Side-chain edits in a nanobody against a minor capsid protein

The target, a minor capsid protein from Actinomycetota (possibly one domain of it): MIALKPIPRRALPDTMVVRTQNADGTFSEGVVVRNVRFSRTQSVVDDAHRSADAGAGKIYVDAFNSAGAFEVPAGSRVEIDGASMLVAACKRCEGFGGRVHHWELTVR

The starting binder, a nanobody (VHH): QLQLVESGGGLVQAGGSMRLSCAASRNTGNYIMGWHRQAPGKQRELVAKILGGNTDYADSVKGRFTISRDNTKNTVYLQMNSLKVEDTAVYYCAAQFRESGKLYWGQGTQVTVSS

Residues are numbered sequentially along each chain, without an antibody numbering scheme. All structures and changes in binding described here are computational predictions, with no measurement behind them.

The site spans strands and loops of the target, along with Arg9 in a helix. The nanobody's framework residues Gln38 and Gln43 to Leu46 meet target Val17, Glu29, Gly30, Val32, Arg34 and Ala67. Its second binding loop, CDR2, faces target Phe64 and Arg9, while the third, CDR3, reaches target Phe70, Glu71, Arg99 and Val100. Each candidate is made from the template, the best design so far, and is compared with it. The first template is the starting binder.

1. K49E reverses the charge of binder Lys49, a CDR2 residue that rests against target Phe64 and hydrogen-bonds to its backbone. Predicted affinity falls, and the edit is dropped. The candidate has no reliable modelled pose, so its contacts are unknown. A plausible cause is that glutamate cannot donate a hydrogen bond to a backbone carbonyl as lysine can.

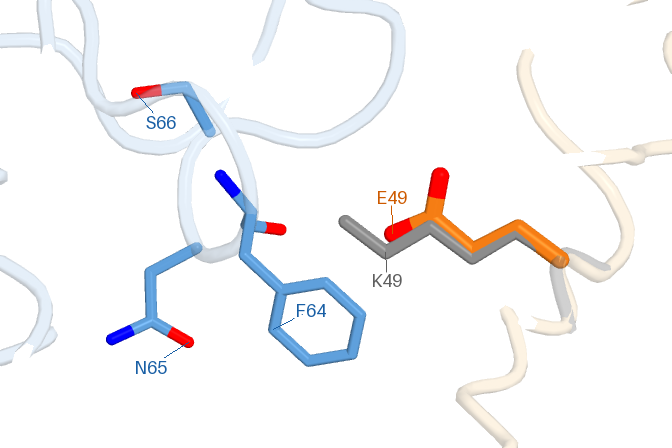
K49E is overlaid on the template's pose near target Phe64, Asn65 and Ser66, with the old side chain gray, the new one orange and target residues blue. Throughout, dashed lines are the polar contacts of just the one model drawn; a bond that most other predictions lack is treated as absent in the text.

2. R98L puts leucine in place of CDR3 Arg98, which lies against target Arg99 despite their like charges and shares a backbone hydrogen bond with target Val100. Computed binding goes down, so arginine stays. The model cannot place this candidate with confidence. Any relief from charge repulsion is apparently outweighed by the loss of what arginine provides.

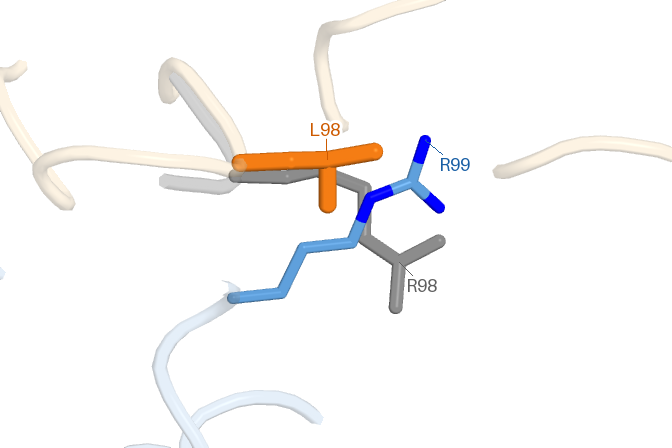
R98L is overlaid on the template's pose beside target Arg99.

3. D56N turns CDR2 Asp56, which forms a salt bridge with target Arg9, into its neutral amide. Predicted binding is reduced, and the template stands. No dependable structure emerges, but the two side chains are so close in size that the missing charge is the likely explanation.

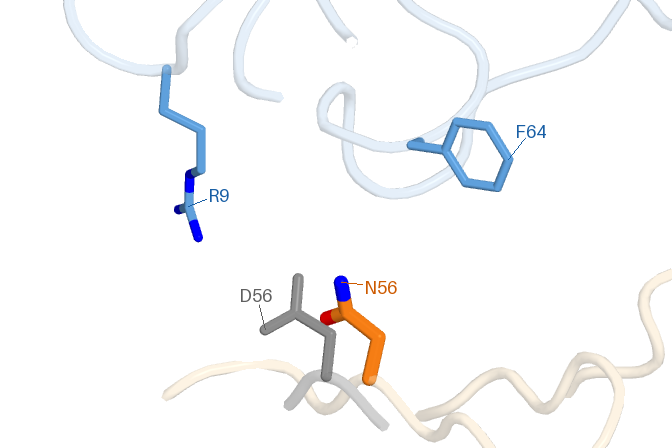
D56N is shown with target Arg9 and Phe64.

4. K49M exchanges binder Lys49, the hydrogen-bond donor to the target's Phe64 backbone, for methionine. By the model, this candidate is less likely to bind, and it is set aside. Its placement is uncertain. Methionine is long and flexible like lysine but has no amino group, which suggests that reach alone is insufficient.

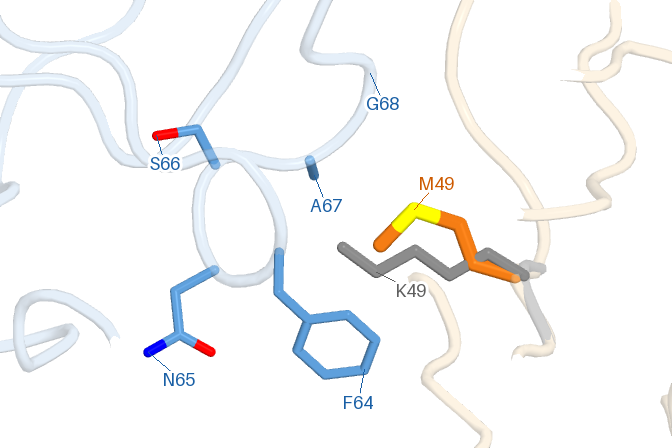
K49M is laid onto the template's pose near target residues Phe64 through Gly68.

5. L103N replaces CDR3 Leu103, which sits against target Phe70, with asparagine. Predicted affinity falls, and leucine is retained. The new contacts cannot be read with confidence. A small polar amide is probably a poorer partner for an aromatic ring, and it costs more to remove from water.

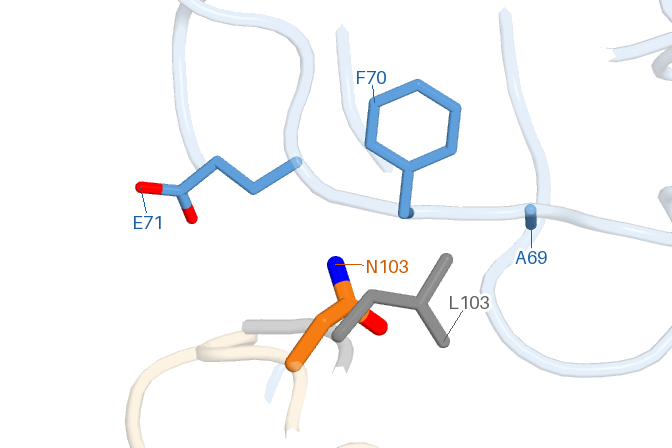
L103N is shown with target Ala69, Phe70 and Glu71.

6. D56T substitutes threonine for binder Asp56, the salt-bridge partner of target Arg9. Computed binding goes down, leaving the template as it is. The model finds no trustworthy pose. Both threonine and asparagine can form hydrogen bonds, so their shared result points to a need for the negative charge.

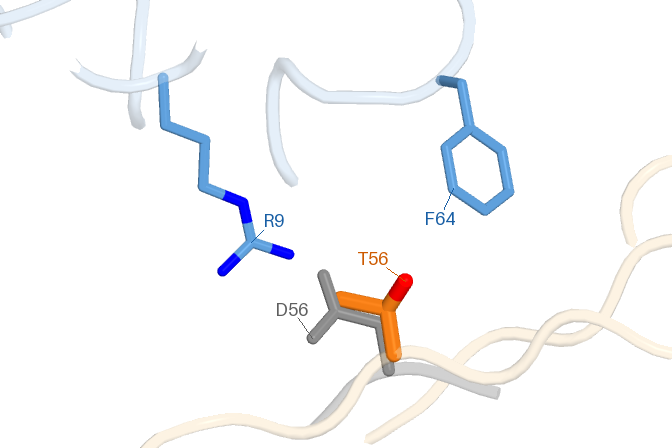
D56T appears beside target Arg9 and Phe64.

7. K49V places a short, branched valine where binder Lys49 touches target Phe64 and bonds to its backbone. Predicted binding is reduced, and the edit is not kept. The bound arrangement is unresolved, but valine presumably lacks both the reach and the donor group for lysine's role.

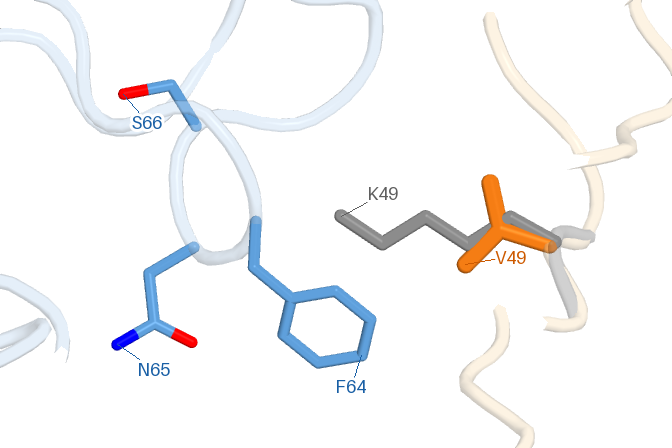
K49V is laid onto the template's pose by target Phe64, Asn65 and Ser66.

8. K49F offers target Phe64 an aromatic neighbor in place of binder Lys49 and its hydrogen bond. Predicted affinity falls, so lysine remains. There is no reliable pose in which to look for ring stacking. Glutamate, methionine, valine and phenylalanine all lack lysine's charged amino group, whose loss is the simplest explanation for their results.

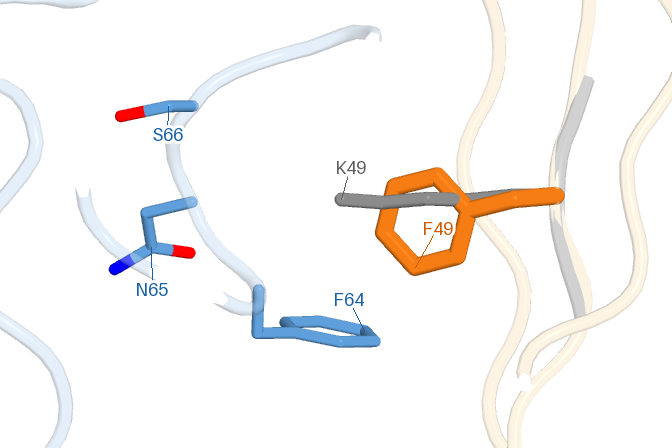
K49F is overlaid on the template's pose with target Phe64, Asn65 and Ser66.

9. N54T changes CDR2 Asn54, which only grazes target Phe64, to threonine. Predicted binding is improved, and this candidate becomes the template. Thr54 now sits against Phe64. Its branched side chain carries a methyl group close to the backbone, which probably gives the ring a better nonpolar surface than the amide does.

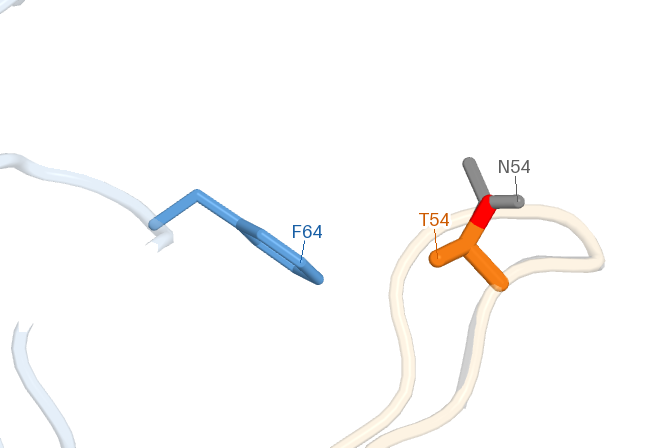
N54T is shown next to target Phe64.

10. R98K, made on the template carrying N54T, swaps binder Arg98 for lysine at the contact with target Arg99 and Val100. Computed binding goes down sharply, and the edit is discarded. The candidate cannot be positioned reliably. Since lysine keeps the positive charge, the important feature may be arginine's flat guanidinium group, which can stack against that of another arginine.

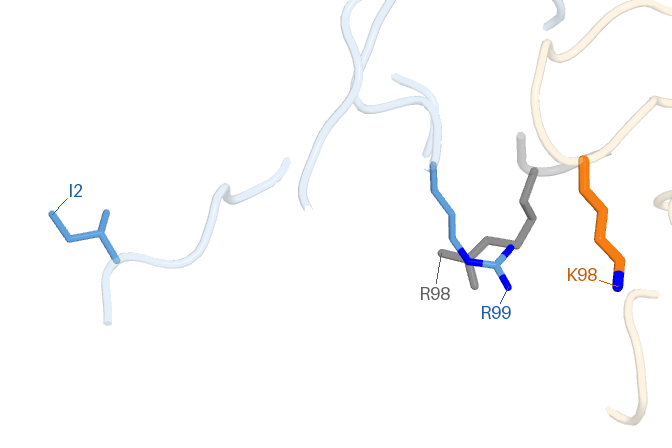
R98K is shown with target Ile2 and Arg99.

11. R98Y brings in tyrosine where binder Arg98 lies along target Arg99. The model rates the candidate far less likely to bind, and the template is unchanged. Its contacts are undetermined. Tyrosine is flat and can hydrogen-bond, so those properties alone do not seem to replace arginine.

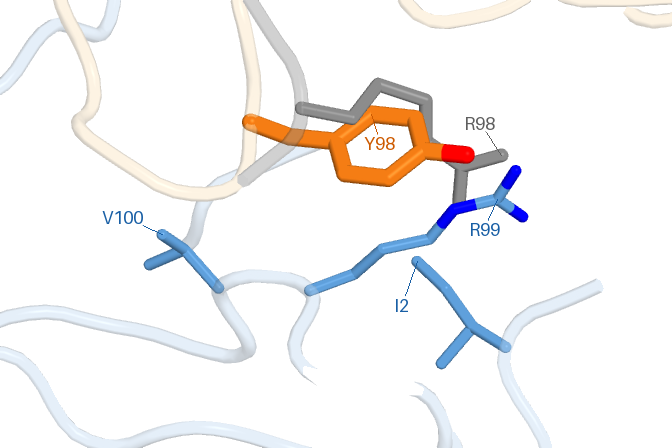
R98Y is laid onto the template's pose near target Ile2, Arg99 and Val100.

12. R98L again replaces binder Arg98, the neighbor of target Arg99, with leucine, this time with Thr54 present. Predicted affinity falls steeply, and the edit is dropped. No credible pose results. The direction matches that of candidate 2, suggesting that the added CDR2 contact does not make arginine dispensable.

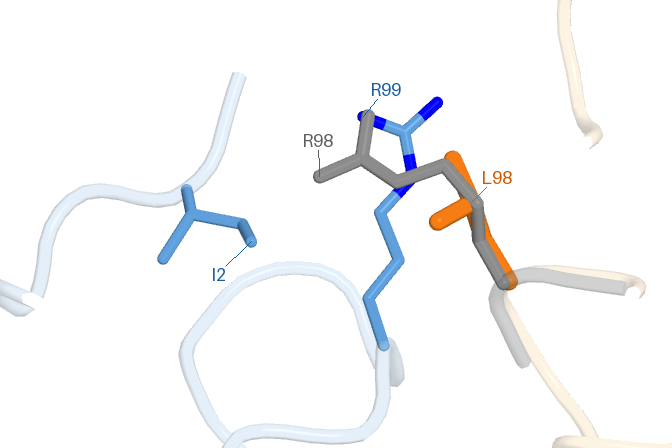
R98L is overlaid on the template's pose beside target Ile2 and Arg99.

13. R98D puts a negative aspartate where binder Arg98 approaches the positive target Arg99. Predicted binding is greatly reduced, so arginine is kept. The structure is too uncertain to show whether a salt bridge forms. Aspartate may be too short to preserve the packing, and opposite charges help little unless the geometry brings them together.

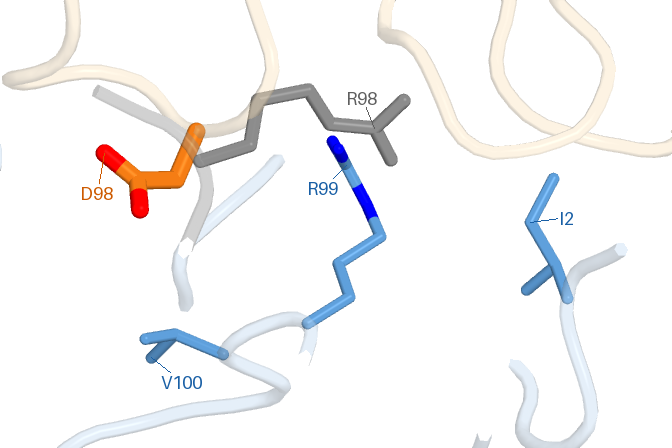
R98D appears with target Ile2, Arg99 and Val100.

14. G101Y adds a tyrosine side chain at CDR3 Gly101, whose backbone hydrogen-bonds to that of target Glu71. Computed binding goes down by a wide margin, and glycine stays. The model does not settle on a pose. The ring may crowd the closely paired backbones, or the loop may need a conformation that glycine adopts most easily.

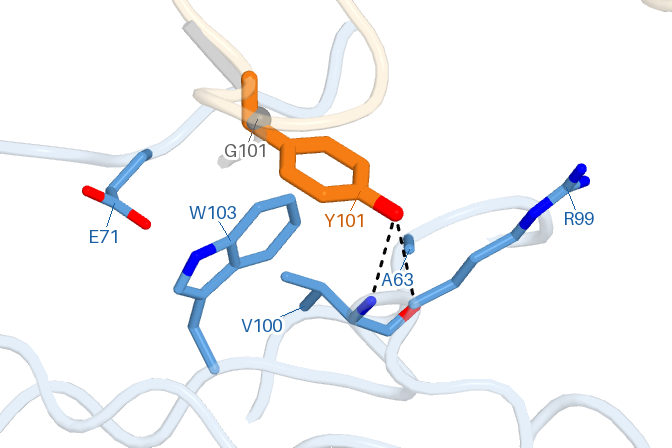
G101Y is shown among target Ala63, Glu71, Arg99, Val100 and Trp103.

15. R98H substitutes histidine for binder Arg98, which contacts target Arg99 and the Val100 backbone. Predicted affinity falls a long way, and the template stands. Again the placement is unreliable. Histidine, like every other replacement tried here, lacks arginine's combination of long reach and a flat, charged tip, which may be what this position needs.

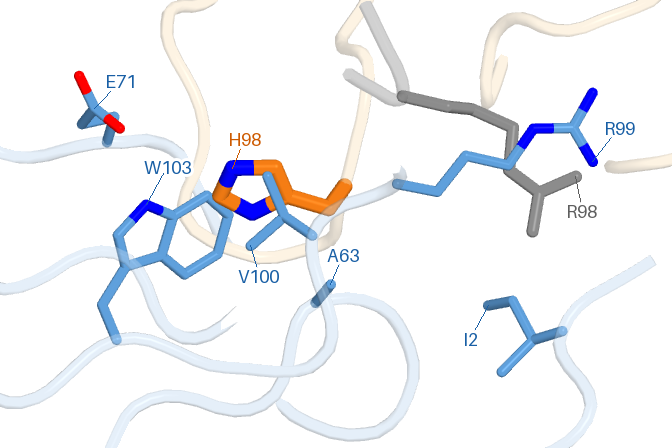
R98H is laid onto the template's pose among target Ile2, Ala63, Glu71, Arg99, Val100 and Trp103.

16. Q96L replaces CDR3 Gln96, which hydrogen-bonds to the backbone of target Ala63, with leucine. Predicted affinity rises greatly, and the edit joins N54T in the template. Leu96 nestles against target Ala69 and Phe70, and binder Ser100 gains a hydrogen bond from its backbone to target Arg92. Covering this nonpolar patch probably repays the loss of glutamine's bond, and the new Ser100 contact suggests a small adjustment of the loop.

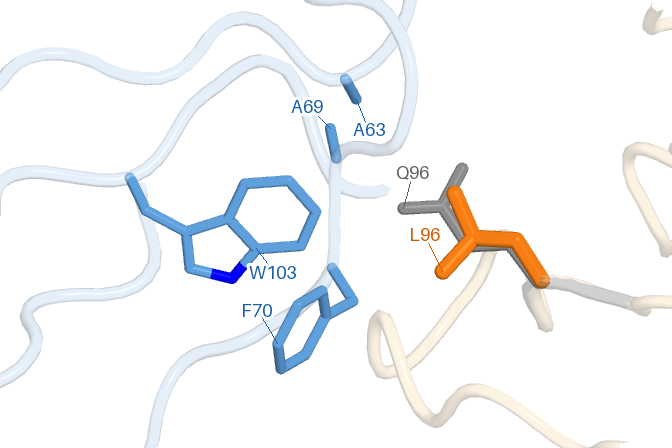
Q96L is shown with target Ala63, Ala69, Phe70 and Trp103.

17. T54H exchanges binder Thr54, which rests on target Phe64, for histidine. By the model, the candidate is much less likely to bind, and threonine is retained. His54 still touches Phe64. Elsewhere, binder Lys49 gains a hydrogen bond to the backbone of target Ser66, while binder Gln43 loses its bond to the backbone of target Gly30. The larger ring may shift the whole nanobody, but these contacts do not clearly explain so large an effect.

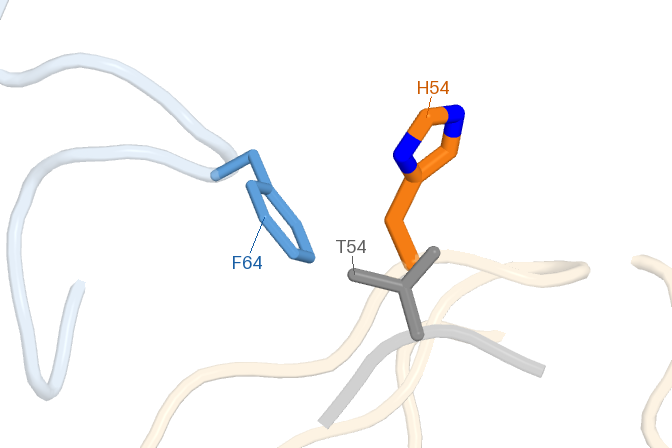
T54H appears next to target Phe64.

18. E99Y introduces tyrosine at binder Glu99, a CDR3 residue in only glancing contact with target Arg92, Gly98, Arg99 and Val100. Computed binding goes up, and the edit enters the template. Binder Tyr99 lies against target Gly98 and Arg99, although binder Asn30 loses its hydrogen bond to that arginine. A broad ring suits the exposed backbone of a glycine and the side chain of an arginine, and this packing probably outweighs the lost bond.

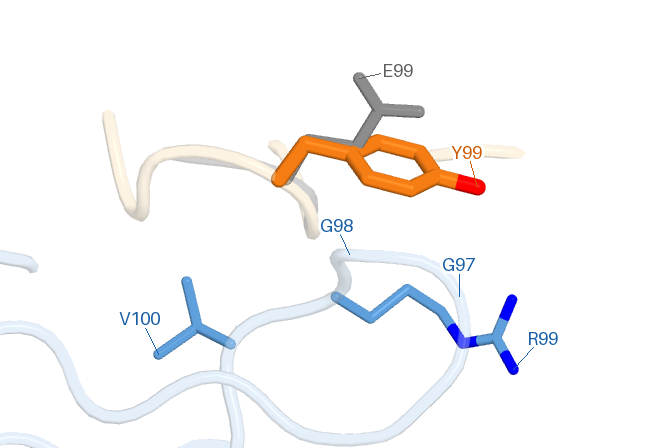
E99Y is shown with target Gly97, Gly98, Arg99 and Val100.

19. L103R puts arginine where binder Leu103 meets target Phe70. Predicted binding is essentially unchanged, so the template keeps leucine. Arg103 also rests against Phe70. Its long side chain can probably supply contact surface that the short asparagine of candidate 5 cannot, so polarity in itself does not appear to be the obstacle here.

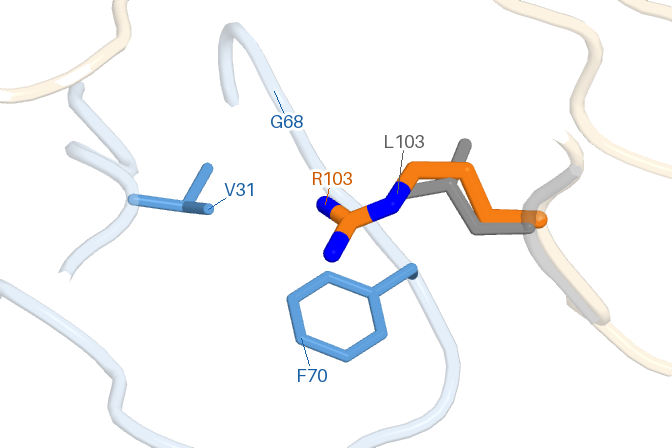
L103R is shown with target Val31, Gly68 and Phe70.

The best design overall is candidate 18, which carries N54T+Q96L+E99Y. Its predicted binding is greatly improved over the start, and its interface is modelled with confidence.

Its sequence: QLQLVESGGGLVQAGGSMRLSCAASRNTGNYIMGWHRQAPGKQRELVAKILGGTTDYADSVKGRFTISRDNTKNTVYLQMNSLKVEDTAVYYCAALFRYSGKLYWGQGTQVTVSS

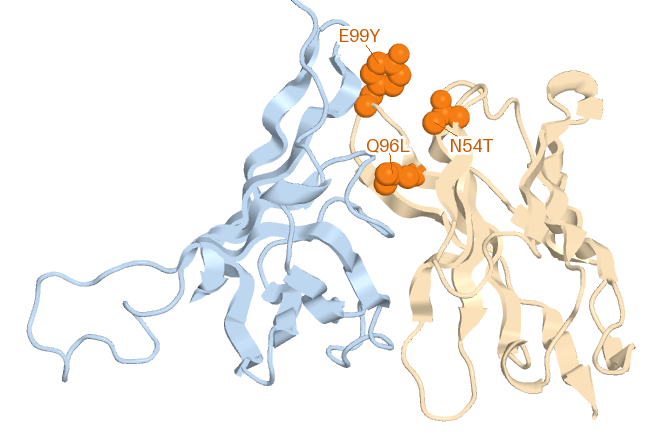
The whole final complex is shown with the target pale blue, the binder pale orange and the side chains that differ from the start as orange spheres.

Against this target, the predictions favor a binder that keeps its polar anchors and adds close packing around them. In the framework, Gln38 hydrogen-bonds to target Glu29, Arg44 pairs its backbone with target Gly30 and Val32, and Glu45 forms a salt bridge with target Arg34. Binder Gln43 and Leu46 add packing. These positions are not varied, so their side-chain preferences remain untested.

In CDR2, the predictions favor Lys49 as a donor to the target's Phe64 backbone and a negative Asp56 opposite target Arg9. A compact Thr54 joins binder Leu51 against Phe64. In CDR3, they favor nonpolar Leu96 on target Ala69 and Phe70, Arg98 alongside target Arg99, and aromatic Tyr99 over target Gly98 and Arg99. Binder Ser100 and Gly101 supply backbone hydrogen bonds, and position 103 appears to need enough side chain to cover target Phe70, whether leucine or arginine.

The binder edits to avoid, by the model, are those that remove the amino group of Lys49 or the charge of Asp56, or that put histidine at 54, a bulky ring at 101 or a short amide at 103. Replacing Arg98 is also disfavored in every form tried, even though it sits beside a like charge.